Fitting a nanobody to a winged helix-turn-helix domain

A helix with glycines on its exposed face offers a binder an awkward mixture: bare, polar backbone lying between bulky side chains, some hydrophobic and some charged. Such is the site considered here, on a winged helix-turn-helix domain-containing protein from Pseudomonadota.

Target sequence: MNTRLHLARARRAWPILVRAAARRSPLTYGELTAKMGLHWRAAGWFLGVIQRHCAASGEPRLQAFAVNKQTRRPGKGYAGKRGARAHEKELDRVRAHRWSKKAPF

Starting nanobody: ELQLVESGGGLVQAGGSLTVSCAASGFTFSNYLMGWSRQAPGKERELVAGISFFGGAEYADTVKGRFTISRDNAKNTLYLQMNSLKPEDTAMYYCARIDIVSKTPSAVDYWGQGTQVTVSG

Here is the predicted structure of the unmutated complex.
């Protein structure tokens, strides 16, 4: 298990997702990982780090701005409610929150 | 009331197969990266398999190609399918909740009681 690598990748993904929220434009998993020079499979690990952090800190689910290309909603590892209405509400919470540009971990 | 309860361990011949399971409760299973650790007599615990939220897996080199980790979030259950078992796979196998940002050296913040796997021959 390469936990140091997954943590470093989560730190890189954080500002990308904060920017996506500011632009009101979710990224597909492919788009997010392409910006990082990674295969899409890496997203499950580093988004897991972000998801766990947001749950622990009581912050909105920043990872809600990473979505499946076909559905435009989060994939199976997303811990929030998965319906389109629930997802839009979470996107609103994420957009309204004041985010640090650097990962807080 | 956080619980990780392993089952399915036992005695198996070298070259054989075995599946161990872990029932999770007391926390939101889908929020967590999960894994399997093992501890052989006189050895330190080692994380041998981990599974991401999308079901992608990482393995220790010693088990790669022989072991398969999987999860079922609807059932709050983690699995480890072990094939081509060797005597050196003999160990107590622990379901592990992974927290990469914690200060723990192992990146594991909770283990179950374990299930014994013994490979003879």
């Amino acid at each position: 298990m390469n936990t140091r690598l997954h943590l470093a990748r989560a730190r890189r993904a954080w500002p990308i997702l904060v920017r996506a929220a500011a632009r009101r434009s979710p990224l597909t998993y492919g788009e997010l990982t392409a910006k990082m020079g990674l295969h899409w499979r890496a997203a499950g690990w580093f988004l897991g780090v972000i998801q766990r952090h947001c749950a622990a800190s009581g912050e909105p689910r920043l990872q809600a701005f990473a979505v499946n290309k076909q559905t435009r909603r989060p994939g199976k590892g997303y811990a929030g409610k998965r319906g389109a209405r629930a997802h839009e509400k979470e996107l609103d919470r994420v957009r309204a929150h004041r985010w640090s540009k650097k990962a807080p971990f | 009331e956080l619980q990780l309860v392993e089952s399915g361990g036992g005695l198996v011949q070298a070259g054989g197969s075995l599946t161990v399971s872990c029932a999770a409760s007391g926390f939101t299973f889908s929020n967590y990266l999960m894994g399997w650790s093992r501890q052989a007599p006189g050895k330190e615990r080692e994380l041998v398999a981990g599974i991401s939220f999308f079901g992608g897996a990482e393995y220790a080199d010693t088990v790669k190609g022989r072991f398969t980790i999987s999860r079922d979030n609807a059932k709050n259950t983690l699995y480890l399918q072990m094939n081509s078992l060797k005597p050196e796979d003999t160990a107590m196998y622990y379901c592990a909740r992974i927290d990469i940002v914690s200060k723990t050296p192992s990146a594991v913040d909770y283990w179950g009681q374990g299930t014994q796997v013994t490979v003879s021959g």

All structures and binding outcomes here are computed, not measured. Numbering runs sequentially along each chain and follows no antibody scheme. At the start, the nanobody's CDR2 loop lies across the target helix bearing G44, W45 and G48, while CDR3 reaches target T3, L7, V49, R52 and F105. Each mutant is made from, and compared with, the best design so far, called the baseline.

Should F53N be made in CDR2, predicted recognition of the target improves. The phenylalanine touches target L47, G48, Q51 and G77, whereas the asparagine keeps only G48. Binder F54, however, leaves target Y29 and A43 for L47, G77 and Y78. The two adjacent rings may have been competing for a patch that F54 fills better. F53N enters the baseline.

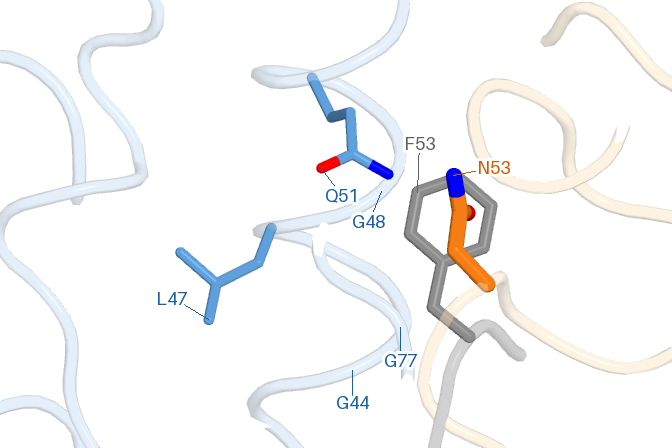
F53N beside target G44, L47, G48, Q51 and G77, with the old side chain gray, the new one orange and target residues blue. Only one of the repeated predictions is pictured each time, with dashes for its possible hydrogen bonds; the discussion ignores those that don't recur across predictions.

The short version for F54Y with V101T: binding is expected to be worse. The tyrosine keeps the phenylalanine's partners and adds target Y29 and Q51, while in CDR3 the threonine meets target F105 as the valine does. These contacts do not explain the decline. Each replacement adds a hydroxyl that could be costly to bury, but their effects cannot be separated, and neither is kept.

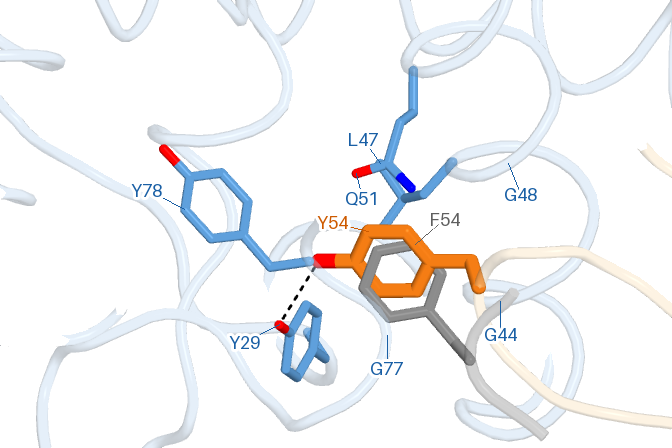
F54Y among target Y29, L47, Q51, G77 and Y78.

S52G with E58I, both in CDR2, is predicted to render the binder far less potent at binding than the baseline. Binder S52 ordinarily rests against target G44 and W45, and binder E58 hydrogen-bonds to target H6 and the backbone of N2. The mutant cannot be placed reliably on the target. Isoleucine cannot form those side-chain bonds and glycine may loosen the loop, so either could be responsible.

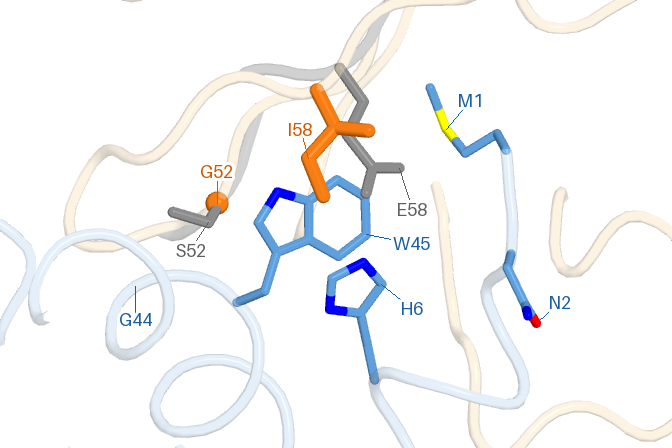
S52G and E58I with target M1, N2, H6, G44 and W45.

Should G56S be made in CDR2, modelled recognition continues essentially unaltered. The glycine's backbone hydrogen bond to target W45 gives way to a serine that leans on W45 and bonds to the backbone of target R41. This looks like an even trade, and the baseline keeps its glycine.

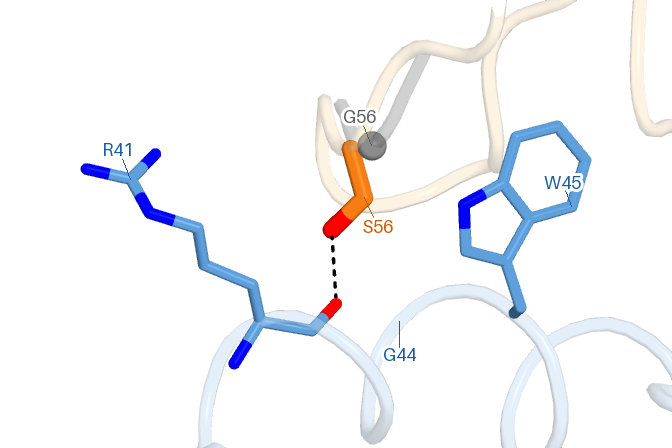
G56S beside target R41, G44 and W45.

For L33I with F54K, the prediction in brief is far worse binding. In the baseline, L33 of CDR1 touches target W45, and binder F54 covers target G44, L47, G48, G77 and Y78. No dependable arrangement emerges for the mutant. A flexible, charged lysine is plausibly a poor substitute for a ring on that surface, though the isoleucine may contribute too.

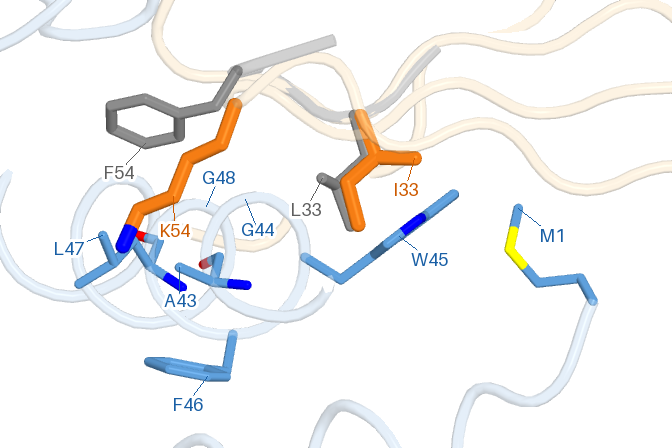
L33I and F54K laid onto the earlier design's pose, near target G44, W45, L47 and G48.

Y32A with G56S is expected to make the binder more potent at binding than the baseline. In CDR1, Y32 touches and hydrogen-bonds to target R52, while the alanine has no lasting contact, and binder S30 also lets go of target Q51 and A79. Yet CDR2 gains: S52 and N53 now hydrogen-bond to the backbones of target G44 and G48, respectively. Binder S56 lies against target G44 and W45, retaining the backbone bond to W45. Since G56S alone changes little, the gain points to Y32A, at least in the serine's company. Removing the bulky ring may let CDR2 settle onto the helix. Both replacements are carried forward.

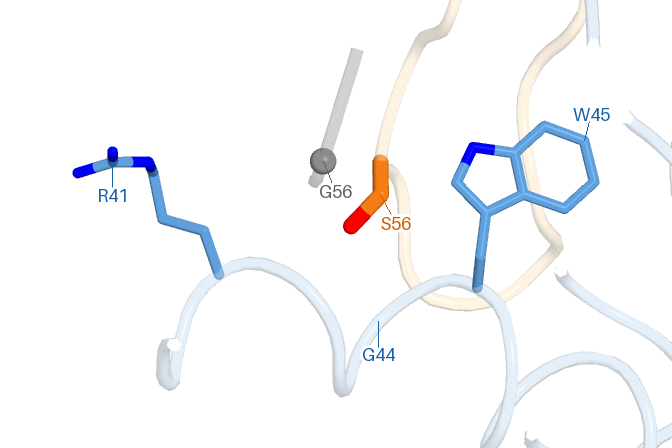
The G56S replacement in this pair, with target R41, G44 and W45.

Should I100Q be made in CDR3, predicted recognition deteriorates sharply. The isoleucine sits among target T3, H6, L7 and V49. Glutamine reaches only T3 and L7, and binder A107 loses its contact with target T3. A polar amide seems ill suited to a patch lined by leucine and valine, and I100 stays.

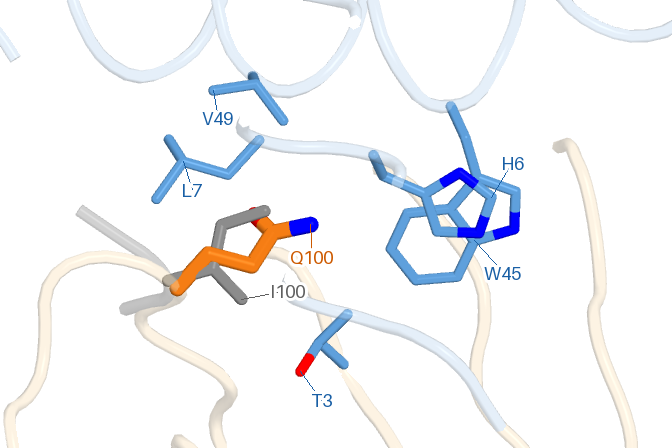
I100Q among target T3, H6, L7, W45 and V49.

The short version for F54I: weaker predicted binding. The ring now spans target G44, L47, G48, Q51, Q63, G77 and Y78, of which isoleucine retains only G44. Binder N53 also loses its bond to target G48. Hydrophobicity alone appears insufficient here, since a branched chain lacks the ring's reach and flat face.

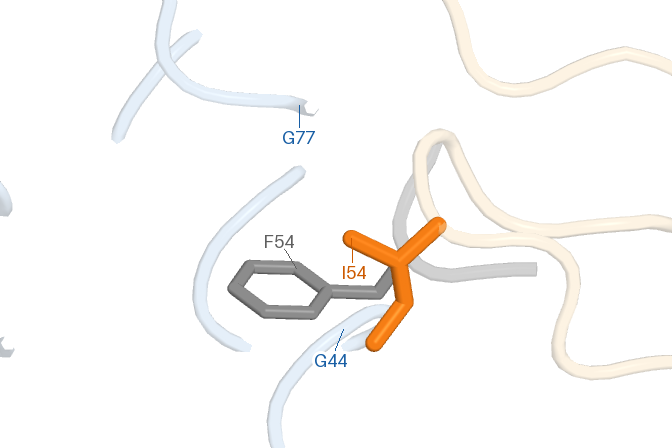
F54I near target G44 and G77, with the old binder laid onto the new pose.

G50I with S52Y is computed to leave the binder far less potent at binding than the baseline. Within CDR2, G50 only grazes target M1 and W45, while S52 bonds to the backbone of target G44 and lies against W45. The mutant has no well-defined binding position. Both replacements add bulk near the tryptophan, which suggests crowding.

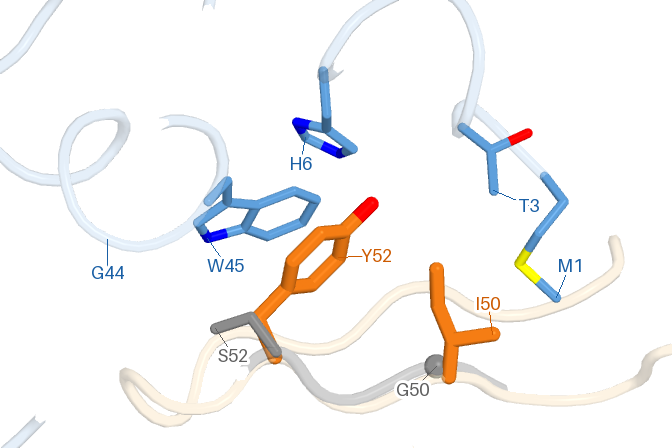
G50I and S52Y with target M1, T3, H6, G44 and W45.

Should S52Y be made alone, modelled recognition again deteriorates severely. The complex is once more uncertain, so the tyrosine suffices to disrupt it without G50I. Serine holds its hydroxyl close to the main chain, within reach of target G44. Tyrosine carries its own at the far end of a ring, for which there is probably no room.

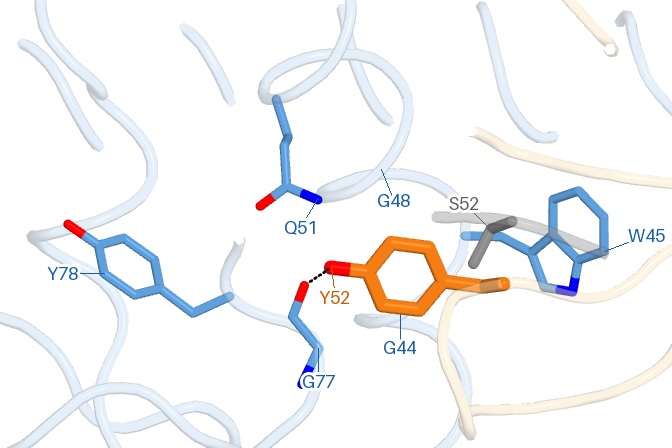
S52Y beside target G44, W45, G48, Q51, G77 and Y78.

For F54T, the prediction in brief is much weaker binding. Like isoleucine, threonine keeps only target G44, but now binder S52 and N53 both lose their bonds to the helix backbone. A new bond from N53 to the backbone of target G77 does not compensate. The ring apparently helps position its neighbors, a task for which a small polar residue is poorly equipped.

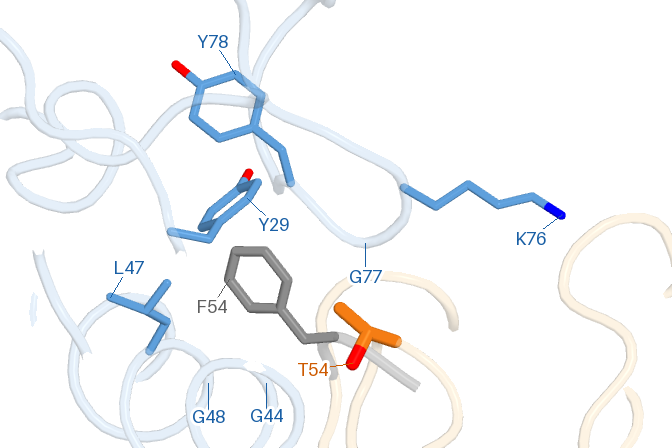
F54T among target Y29, G44, L47, G48, G77 and Y78.

S56K with E58Y is predicted to render the binder much less potent at binding than the baseline. The pair puts a long cation where serine nestles against target G44 and W45, and a ring where glutamate bonds to target N2 and H6. No reliable complex results. Crowding, repulsion from nearby target R41 and lost hydrogen bonds are all possible causes.

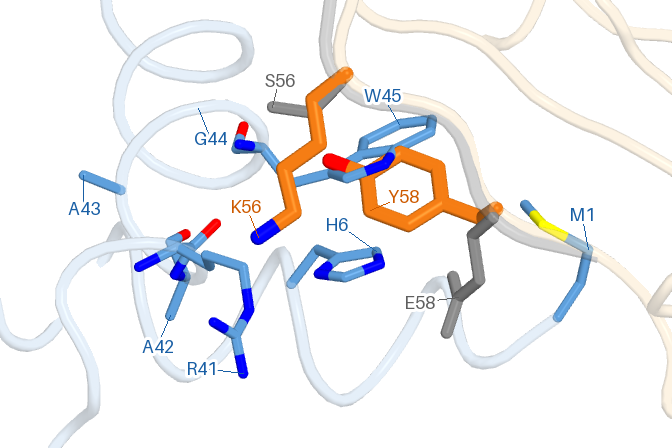
S56K and E58Y laid onto the earlier design's pose, near target M1, H6, R41, G44 and W45.

Should F54S and D99R be made together, recognition is expected to deteriorate greatly. The first removes the ring from CDR2. The second takes a CDR3 aspartate that forms a salt bridge with target R52 and reverses its charge. Either could be damaging, and the mutant's placement is too uncertain to say more.

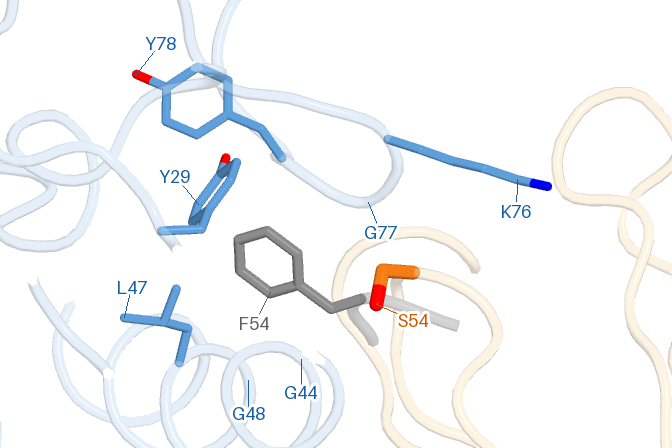
F54S among target Y29, G44, L47, G48, G77 and Y78.

The short version for L33I alone: worse binding is predicted. Leucine touches target W45 and G48, but isoleucine only W45, and binder N31, N53 and F54 lose contact with target A55, Q51 and Q63, respectively. Moving the branch closer to the backbone may shift how the loops sit on the helix. The leucine stays.

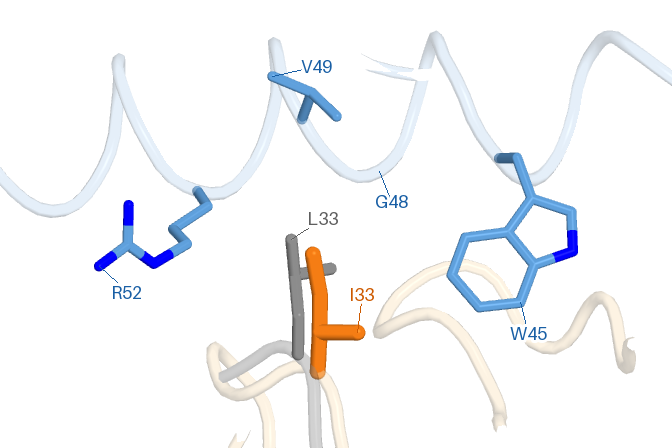
L33I beside target W45, G48, V49 and R52.

Y59E, in CDR2, is modelled to make the binder more potent at binding than the baseline. The tyrosine merely brushes target M1, and the glutamate has no persistent partner. Elsewhere, binder N53 gains a hydrogen bond to target Q51, while binder L33 draws away from target W45, and binder E58 and I100 no longer press against target H6. The contacts do not clearly explain the gain, although added negative charge may suit this arginine-rich target at a distance. Y59E joins the baseline.

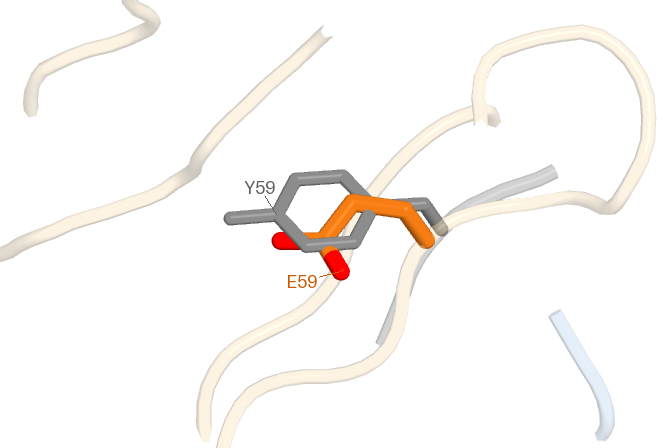
Y59E, with no target residue close enough to be drawn.

Should A57T be made in CDR2, predicted recognition deteriorates. Both residues only skim target W45, but the mutant loses the backbone bond from binder S56 to W45 and the bond from binder N53 to target Q51. The branched threonine may act indirectly, by altering the loop's shape. It is not kept.

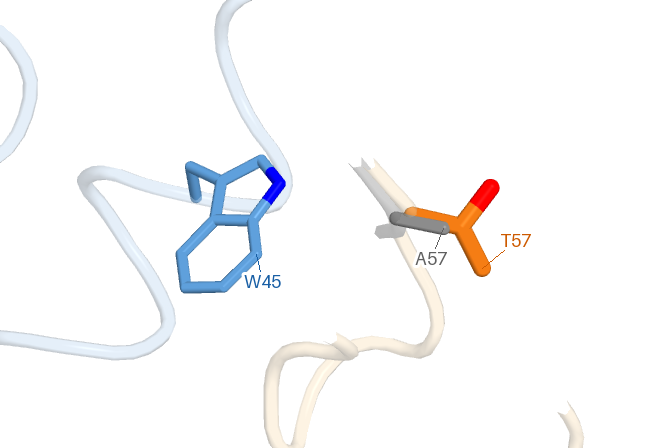
A57T beside target W45.

For L33P with S56N, the prediction in brief is far worse binding. Proline touches target W45 where leucine touches G48. Asparagine keeps the backbone bond to W45 and adds a bond to the backbone of target R41, but gives up the serine's close fit against G44 and W45. Although binder D109 gains a salt bridge with target R52, binder S52 and N53 lose their hydrogen bonds to the helix. That loss probably outweighs the gains, but it cannot be assigned to either replacement alone.

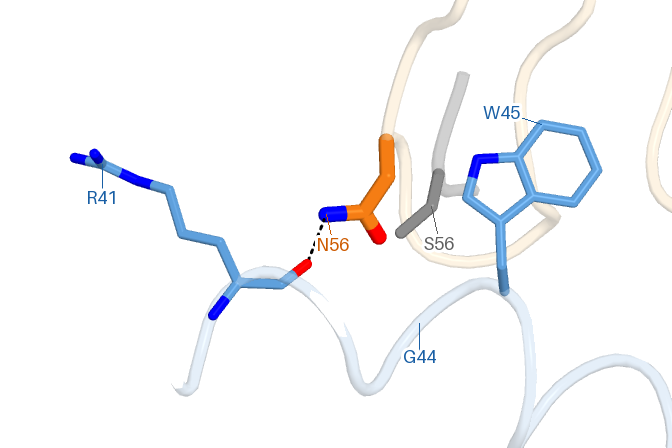
S56N beside target R41, G44 and W45.

The best design overall carries Y32A, F53N, G56S and Y59E. It is predicted to bind far better than the starting nanobody, and its interface is modelled with confidence.

Final sequence: ELQLVESGGGLVQAGGSLTVSCAASGFTFSNALMGWSRQAPGKERELVAGISNFGSAEEADTVKGRFTISRDNAKNTLYLQMNSLKPEDTAMYYCARIDIVSKTPSAVDYWGQGTQVTVSG

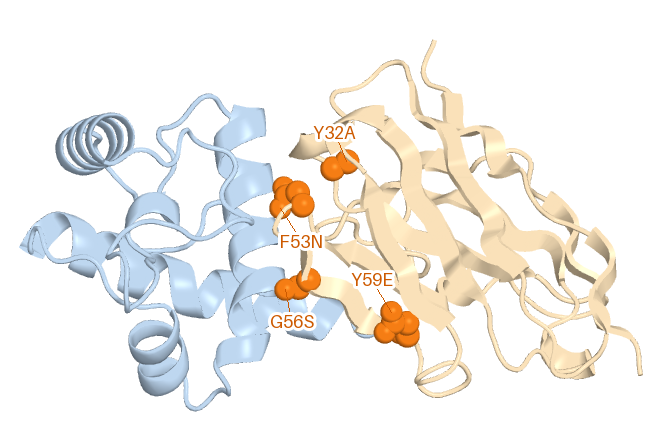
The whole final complex, with the target pale blue, the binder pale orange and the side chains that differ from the start as orange spheres.

The predictions favor a binder whose CDR2 lies close along the target's glycine-bearing helix. Compact polar residues, S52 and N53, bond to the exposed backbone at target G44 and G48, while a small residue at binder position 56 fits beside target W45. Phenylalanine is the best residue tried at position 54, where it covers the patch around target L47, G77 and Y78. Around this core, the models favor leucine at binder position 33 and hydrophobic I100 against target L7 and V49. Binder E58 supplies hydrogen bonds to target N2 and H6, though it is never replaced alone. At the binder's rim, alanine at 32 (alongside S56) and glutamate at 59 are preferred to tyrosines, even without steady contacts of their own.

The same predictions argue against bulk at binder position 52, loss of the ring at 54, a polar amide at 100, and branching next to the backbone at 33 or 57. A new contact is no guarantee of better predicted binding, particularly when it comes with the loss of CDR2's hydrogen bonds to the helix.